# Fitting an antibody to the helix and strands of a helix-turn-helix protein

This site on a helix-turn-helix type 11 domain-containing protein posed a mixed chemical problem. It set exposed tyrosines and aliphatic side chains beside acidic and small polar groups, so a binder had to cover nonpolar surface without stranding polar atoms that would otherwise be satisfied by water.

The target sequence was: MAYEDLTDTEKRVFDYIRGDDFVEKPWSTAEAAKKLSISEEIVYDALSNIAAKHKNHIHIHYRDGSIRIGAN

The starting antibody Fv was: VH: EVQLVESGGGLVQPGGSLRLSCAASGFNFNIYAIHWVRQAPGKGLEWVASIQTLVGFTSYADSVKGRFTISADTSKNTAYLQMNSLRAEDTAVYYCARAGGSEGGEEPLHPLGAMDYWGQGTLVTVSS VL: DIQMTQSPSSLSASVGDRVTITCRASQSISNRLAWYQQKPGKAPKLLIYSADSLESGVPSRFSGSRSGTDFTLTISSLQPEDFATYYCQQYYSFPLTFGQGTKVEIK

Folding the sequences together gives this model.
Amino acid sequence: MAYEDLTDTEKRVFDYIRGDDFVEKPWSTAEAAKKLSISEEIVYDALSNIAAKHKNHIHIHYRDGSIRIGAN
Amino acid sequence: EVQLVESGGGLVQPGGSLRLSCAASGFNFNIYAIHWVRQAPGKGLEWVASIQTLVGFTSYADSVKGRFTISADTSKNTAYLQMNSLRAEDTAVYYCARAGGSEGGEEPLHPLGAMDYWGQGTLVTVSS
Amino acid sequence: DIQMTQSPSSLSASVGDRVTITCRASQSISNRLAWYQQKPGKAPKLLIYSADSLESGVPSRFSGSRSGTDFTLTISSLQPEDFATYYCQQYYSFPLTFGQGTKVEIK
């Protein structure tokens, strides 16, 4: 699945993830929503859809008490 | 409307197996963690296992490790608890519960959070 | 593992009484404490999350508070429908643990 198969919102979320180091930093859906000027619900839906469409390009895991997200 | 419905309980002999189901509706299933919590007759609540499918997280109580397996099928919005090598002390009502949206915890993806919606429970009886 | 010690195990009170139930964590859990109400034959119902935040739809006579590792559920004026068993639960870390419960009976 190519990046171009993502919706515009999904691309914005994916680019936000890969523009920083959320493998080493705790993920915050609230901060992502604030930075992207979208609701938290929209961020959650985007994460779910990216994981389904682009599963080899996103990795979501729980480490050291927080969510960590990597993107290629 | 958020709903959780357990099924699959019944009478089983010690050493037997059962699979419980937790059918979810009214929310995005793979965003929220699901817990199994049991209650032996006349006793308190005991956490059993947790799953968060999007995160790939599972966790088990020591009393069930190696015997129980939690899993989910996101296409069916259903979590499962496979219970093997059942013992008399596993006799309980088994509830499934959803962990924490913003109103009940940190955030949905996080496997920790208050349990804001519960199913009705399904009874498991392990008896000779 | 974090132990949750709840007291009393049972109490009897009259309608209109102020009821207080306490729960102590064996170590710091921040504010990651929930209170549940359970009536016979029913699933638990969330009352309080984050130690002192009232869940939507829960009557305002219920309140929660925290002092260090000591947590309190208060019912300011007990009503007939408040007959139930109440549980605290920490969600700070796995394994998730509950207090043993407090049964509230009306005299």

HC and LC denote the antibody's heavy and light chains, each numbered sequentially rather than by an antibody convention. All structures and binding effects here were computed, and confirming them would take experiments.

On the target, a helix presented E41, Y44, D45, L47 and S48, while strands supplied I60, H61, Y62, S66 and I67. The starting antibody met them through its three HC loops, with no LC residue among the main contacts. Each round began from the best design so far and was judged against it.

## Round 1: HC I31Q

HC I31, in CDR-H1, rested against target Y44. Its replacement with glutamine was predicted to be severely damaging, and no reliable binding arrangement emerged. A flexible amide was probably a poor substitute for compact hydrocarbon beside the ring.

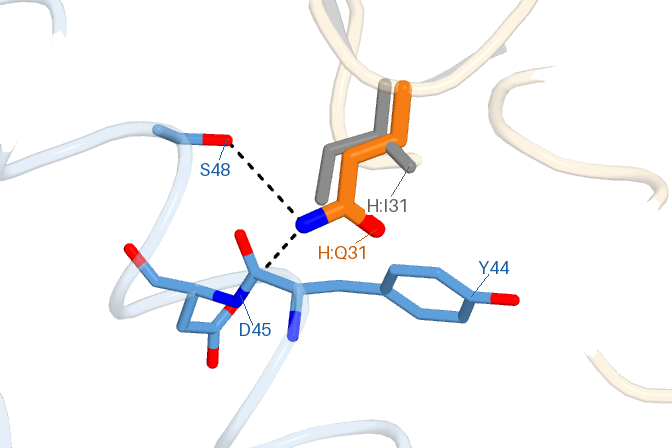
HC I31Q near target Y44, D45 and S48, with the old side chain gray, the new one orange and the target's residues blue. Here and below, any dashes link polar atoms that lie close in one sampled model; the text follows the consensus of the predictions, so the two can differ.

## Round 2: HC V55I and H110Q

HC V55, in CDR-H2, lay against target H61, Y62 and I67, while HC H110, in CDR-H3, contacted S66. Changing them to isoleucine and glutamine was predicted to be highly damaging. The complex could not be modelled with confidence. The extra carbon at 55 may have crowded the strands, but neither replacement was tested alone.

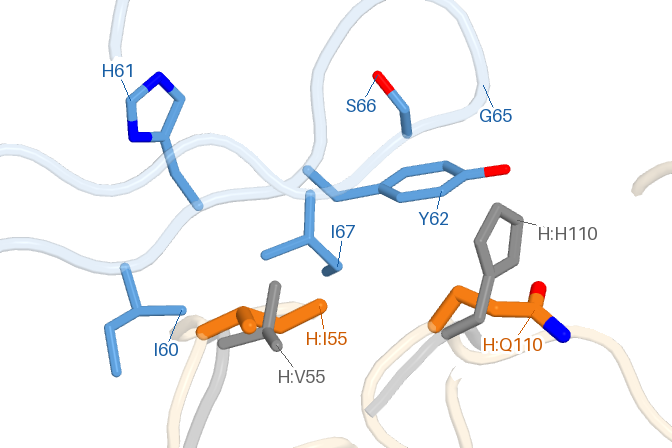
HC V55I and H110Q with target I60, H61, Y62, G65, S66 and I67.

## Round 3: HC N30V and L54F

This round put valine in place of HC N30, a hydrogen-bond partner of target S48, and phenylalanine in place of HC L54, which touched S48 and I60. The pair was predicted to be damaging and left the binding mode uncertain. Valine's side chain cannot form the hydrogen bond and phenylalanine needs more room than leucine, so either could have contributed.

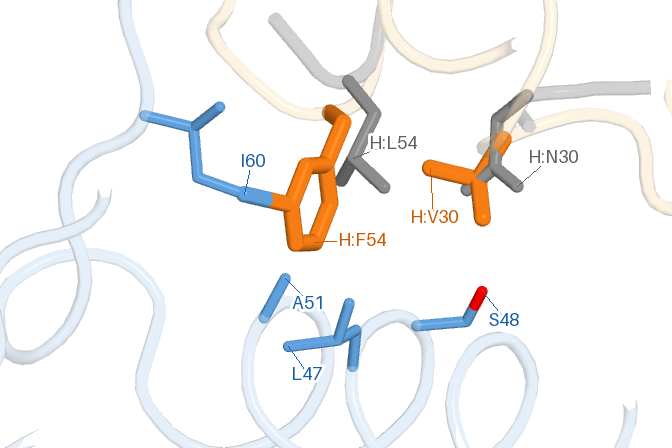
HC N30V and L54F beside target L47, S48, A51 and I60.

## Round 4: HC N30R

HC N30 became arginine, this time with its neighbours unchanged. Replacing this partner of target S48 was predicted to be tolerated, with essentially no change. Arginine only grazed S48 and A52, suggesting that the hydrogen bond was dispensable. With no gain, the starting design stayed in place.

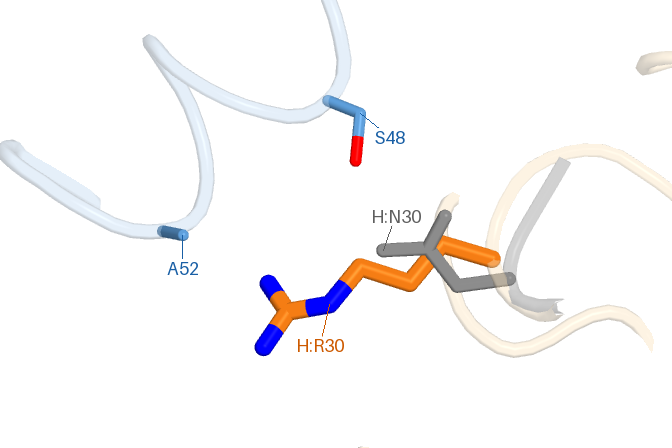
HC N30R with target S48 and A52.

## Round 5: HC L109F

HC L109, in CDR-H3, spanned helix and strand by touching target Y44 and I67. Phenylalanine here was predicted to be severely damaging, and no dependable complex was obtained. Since the side chain remained hydrophobic, shape was the likelier problem: a broad, rigid ring may not fit where a branched leucine did.

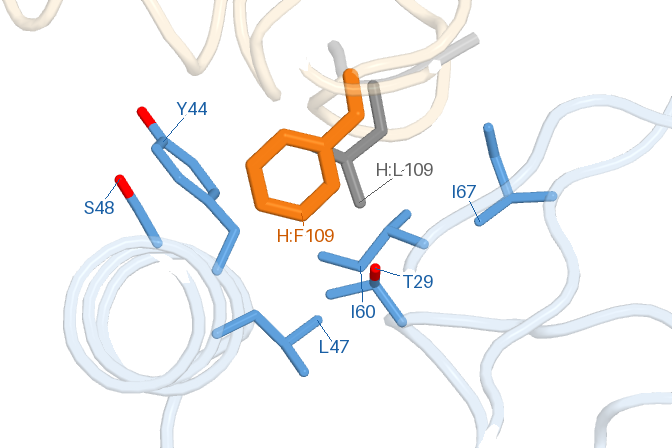
HC L109F among target T29, Y44, L47, S48, I60 and I67.

## Round 6: HC I31Y

Tyrosine took the place of HC I31 against target Y44, a replacement predicted to be damaging. The new ring contacted Y44 and D45, and the residue hydrogen-bonded to both the side chain and backbone of D45. HC H110 also gained contact with target G65.

However, the hydrogen bonds from HC N28 to target D45 and from HC E107 to target Y44 disappeared. The larger residue seems to have made its contacts at the expense of its neighbours'.

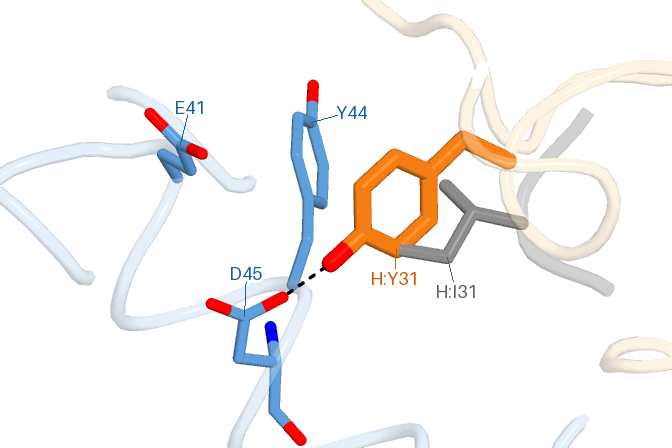
HC I31Y with target E41, Y44 and D45.

## Round 7: HC P111L

HC P111, in CDR-H3, sat against target Y62. Leucine was predicted to be damaging, and the antibody's placement became uncertain. Proline both stacks well on aromatic rings and restrains the backbone, and leucine may have given up either benefit.

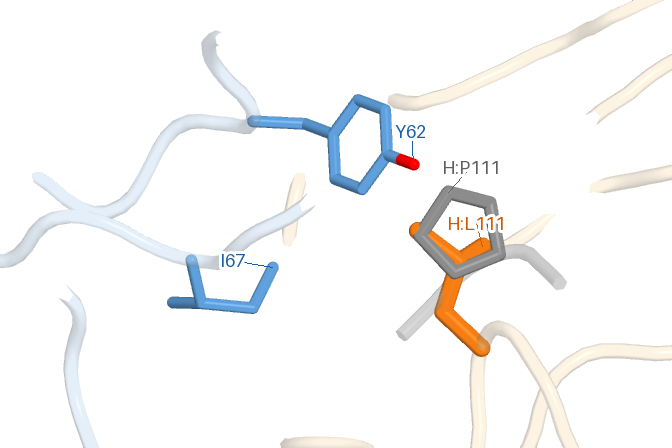
HC P111L near target Y62 and I67.

## Round 8: HC I31D

Aspartate was next to replace HC I31 beside target Y44. It was predicted to be strongly damaging, with no trustworthy structure to inspect. It removed hydrocarbon and would have brought a negative charge near target D45. Taken together, the three replacements suggested that this position wanted a moderately sized nonpolar group.

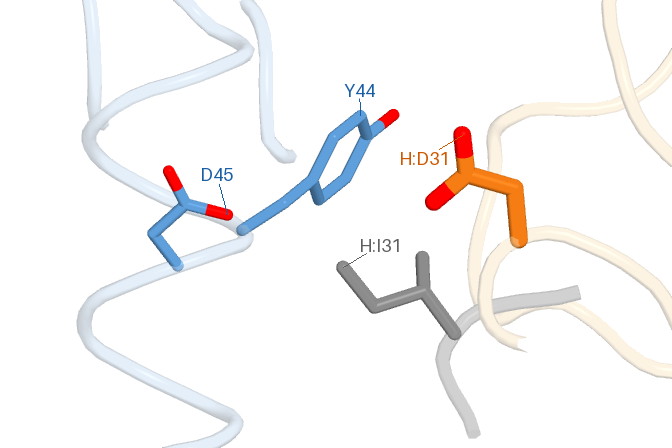
HC I31D beside target Y44 and D45.

## Round 9: HC L109Y

HC L109, the link between target Y44 and I67, was changed to tyrosine. Like phenylalanine, this was predicted to be severely damaging and gave no credible binding mode. Adding a hydroxyl did not rescue the ring, consistent with a space unsuited to aromatic bulk.

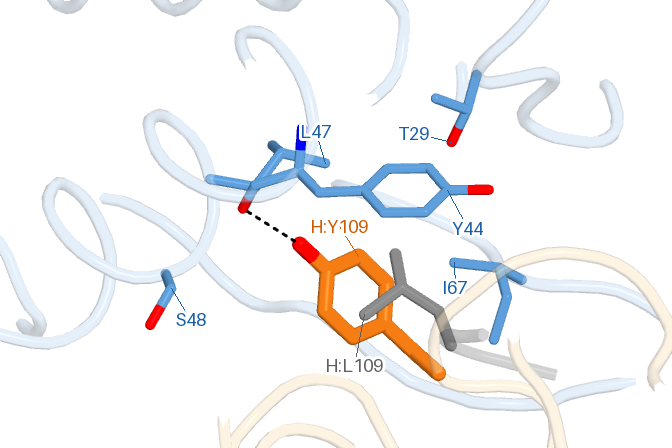
HC L109Y among target T29, Y44, L47, S48 and I67.

## Round 10: HC G56S and H110I

HC G56, in CDR-H2, had no persistent target contact, and HC H110 leaned on target S66. Serine and isoleucine at these positions were together predicted to be advantageous, and both were carried forward.

HC S56 just brushed target I60, while HC I110 settled against Y62 and I67. Trading a polar imidazole for hydrocarbon on this nonpolar patch was a plausible source of the gain, although the serine's share could not be separated.

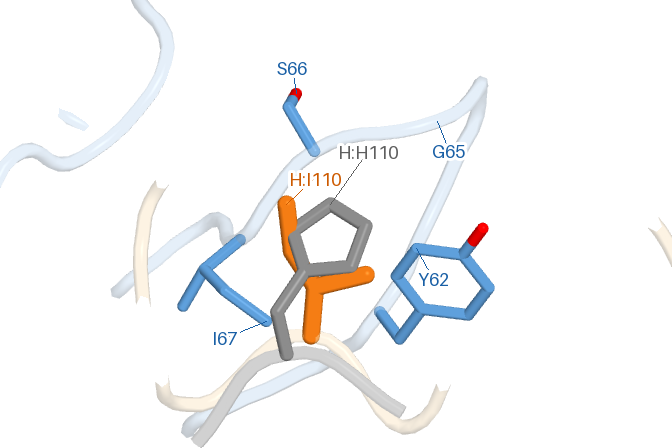
HC H110I with target Y62, G65, S66 and I67.

## Round 11: HC P108Y and L109S

In CDR-H3, HC P108 touched target Y44, and HC L109 touched Y44 and I67. Their replacement with tyrosine and serine was predicted to be damaging.

The antibody shifted, leaving HC Y108 without a lasting contact and HC S109 only skimming target Y62 and G65. HC I110 moved from target Y62 to Y44, and HC E107 lost its hydrogen bonds to target T29. Removing the leucine may have unseated the loop, though the tyrosine could also have done so.

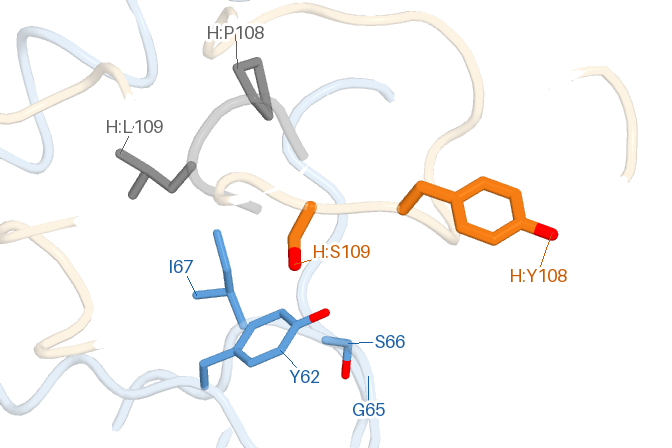
HC P108Y and L109S with target Y62, G65, S66 and I67, the old binder laid onto the new pose.

## Round 12: HC F57D

HC F57, in CDR-H2, lay against target Y62. Aspartate was predicted to be highly damaging, and the complex was no longer confidently modelled. A short carboxylate would cover little of the tyrosine and be costly to remove from water.

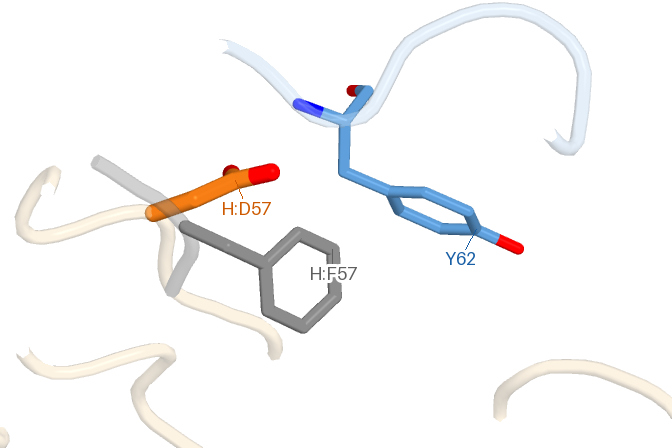
HC F57D near target Y62, the variant laid onto the earlier design's pose.

## Round 13: HC L54R

In the best design so far, HC L54 contacted target L47 and I60. Arginine in its place was predicted to be severely damaging and yielded no reliable arrangement. Those aliphatic neighbours offered nothing to compensate a buried charge, and the longer side chain may also have been hard to accommodate.

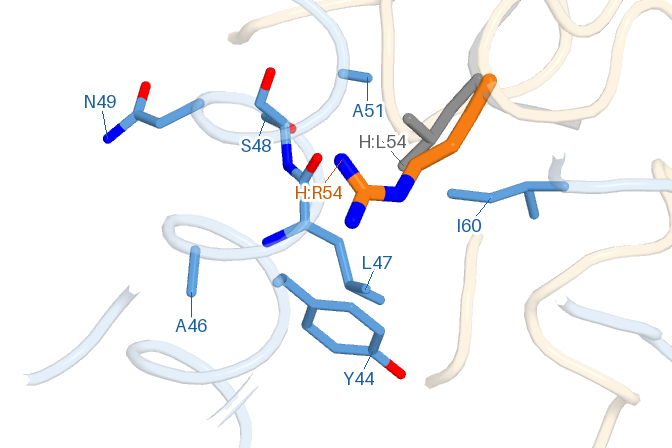
HC L54R with target Y44, L47, S48, A51 and I60, the variant laid onto the earlier design's pose.

## Round 14: HC D116H

HC D116, near the base of CDR-H3, made no sustained contact with the target. Histidine there was predicted to be advantageous and joined the best design so far.

It made no steady contact either, while HC V55 lost touch with target I67 and HC E107 lost its hydrogen bond to the backbone of target T29. The contacts did not explain the gain. An effect on loop conformation, or less negative charge facing an acidic site, remained conjecture.

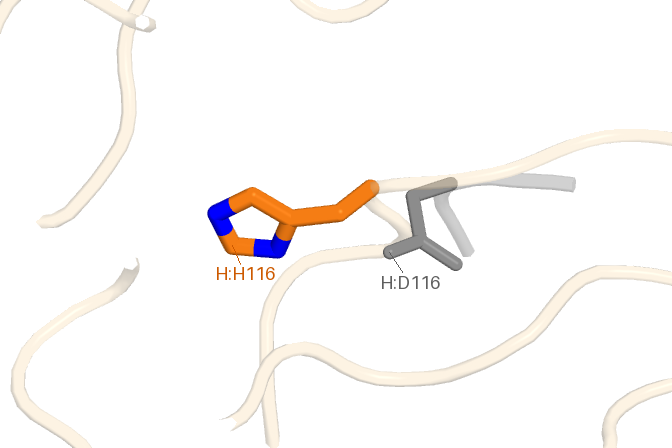
HC D116H, with no target residue close enough to be drawn.

## Round 15: HC S102G and I110F

HC S102, in CDR-H3, made glancing contact with target E40, and HC I110 covered Y62 and I67. The change to glycine and phenylalanine was predicted to be damaging.

HC G102 had no stable contact, whereas HC F110 kept Y62 and I67 and added target S66. Touching more of the target was evidently not enough. The ring may have fitted less well, or glycine may have loosened the loop.

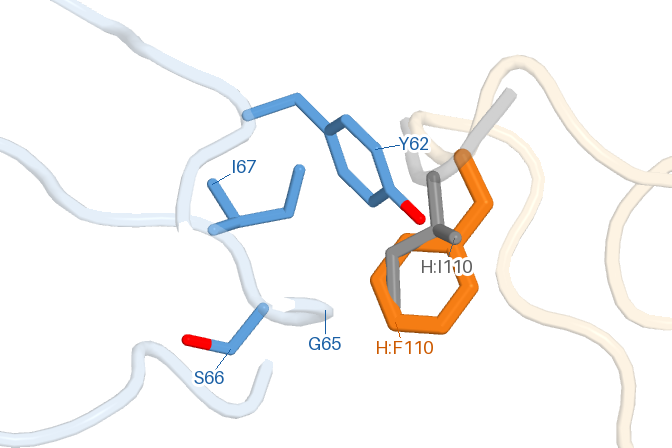
HC I110F with target Y62, G65, S66 and I67.

## Round 16: HC P108R

HC P108, resting on target Y44, was replaced by arginine alone. This was predicted to be advantageous and was kept.

HC R108 still lay against Y44, hydrogen-bonded to it through its own backbone and formed a salt bridge with target E41. HC E107 also regained its bond to the backbone of target T29. Arginine probably suited this spot because its long stem could preserve the packing while its charged tip reached an acid. Removing proline also freed a backbone NH.

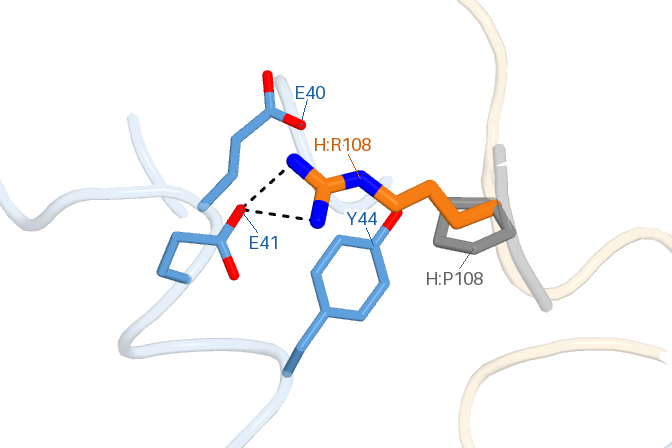
HC P108R with target E40, E41 and Y44.

## Round 17: HC R108D and P111R

Aspartate replaced HC R108, the partner of target E41 and Y44, and arginine replaced HC P111 on target Y62. The combination was predicted to be severely damaging and was not kept.

The antibody moved on the target. HC D108 made only fleeting contacts with W27, S28, T29, Y44, S66 and I67, and HC R111 scarcely reached Y62. HC E107 lost its hydrogen bonds to target T29 and Y44. Charge reversal near target E41 was a likely cause, but losing the proline had also been unfavorable in round 7, so both may have mattered.

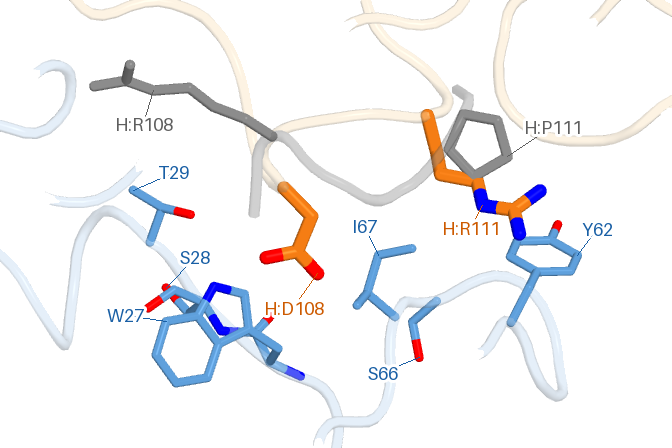
HC R108D and P111R with target W27, S28, T29, Y62, S66 and I67, the old binder laid onto the new pose.

## The final design: HC G56S, P108R, H110I and D116H

The best design overall came from round 16. It carried these four replacements with the LC unchanged, had a confidently modelled interface and was predicted to be far better than the start.

Its sequence was: VH: EVQLVESGGGLVQPGGSLRLSCAASGFNFNIYAIHWVRQAPGKGLEWVASIQTLVSFTSYADSVKGRFTISADTSKNTAYLQMNSLRAEDTAVYYCARAGGSEGGEERLIPLGAMHYWGQGTLVTVSS VL: DIQMTQSPSSLSASVGDRVTITCRASQSISNRLAWYQQKPGKAPKLLIYSADSLESGVPSRFSGSRSGTDFTLTISSLQPEDFATYYCQQYYSFPLTFGQGTKVEIK

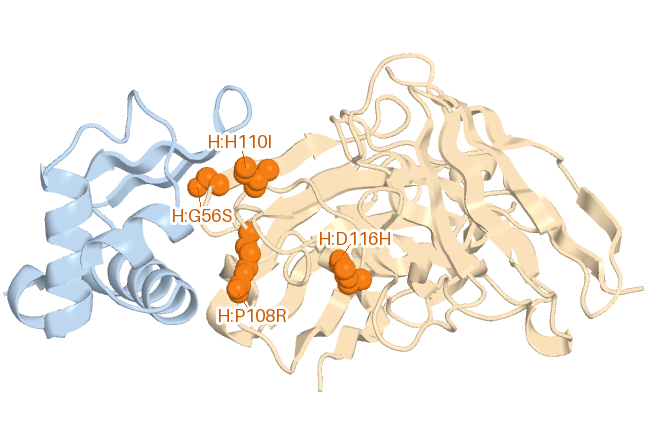
The whole final complex, with the target pale blue, the binder pale orange and the side chains that differ from the start as orange spheres.

## What this target wants from a binder

The predictions favored close nonpolar packing around target Y44 and Y62. HC I31 and L109 supplied aliphatic contacts to Y44, with L109 also reaching I67. HC F57, I110 and P111 surrounded Y62 with an aromatic ring, a branched chain and a proline, while HC L54 and V55 covered target I60.

Polar groups were favored where they had partners. HC R108 paired a long, positive side chain with target E41, and HC E107, never itself replaced, hydrogen-bonded to target T29 and Y44. HC N30 bonded to target S48 but could give way to arginine. Away from the contacts, histidine was preferred to aspartate at HC 116, for reasons still unclear.

The predictions argued against aromatic rings at HC 109, polar or bulky residues at HC 31, arginine at HC 54, aspartate at HC 57 and loss of the proline at HC 111. An acid at HC 108 was also suspect, though it was tried only in a pair. Added contacts were no guarantee of better predicted binding, particularly when they displaced existing ones.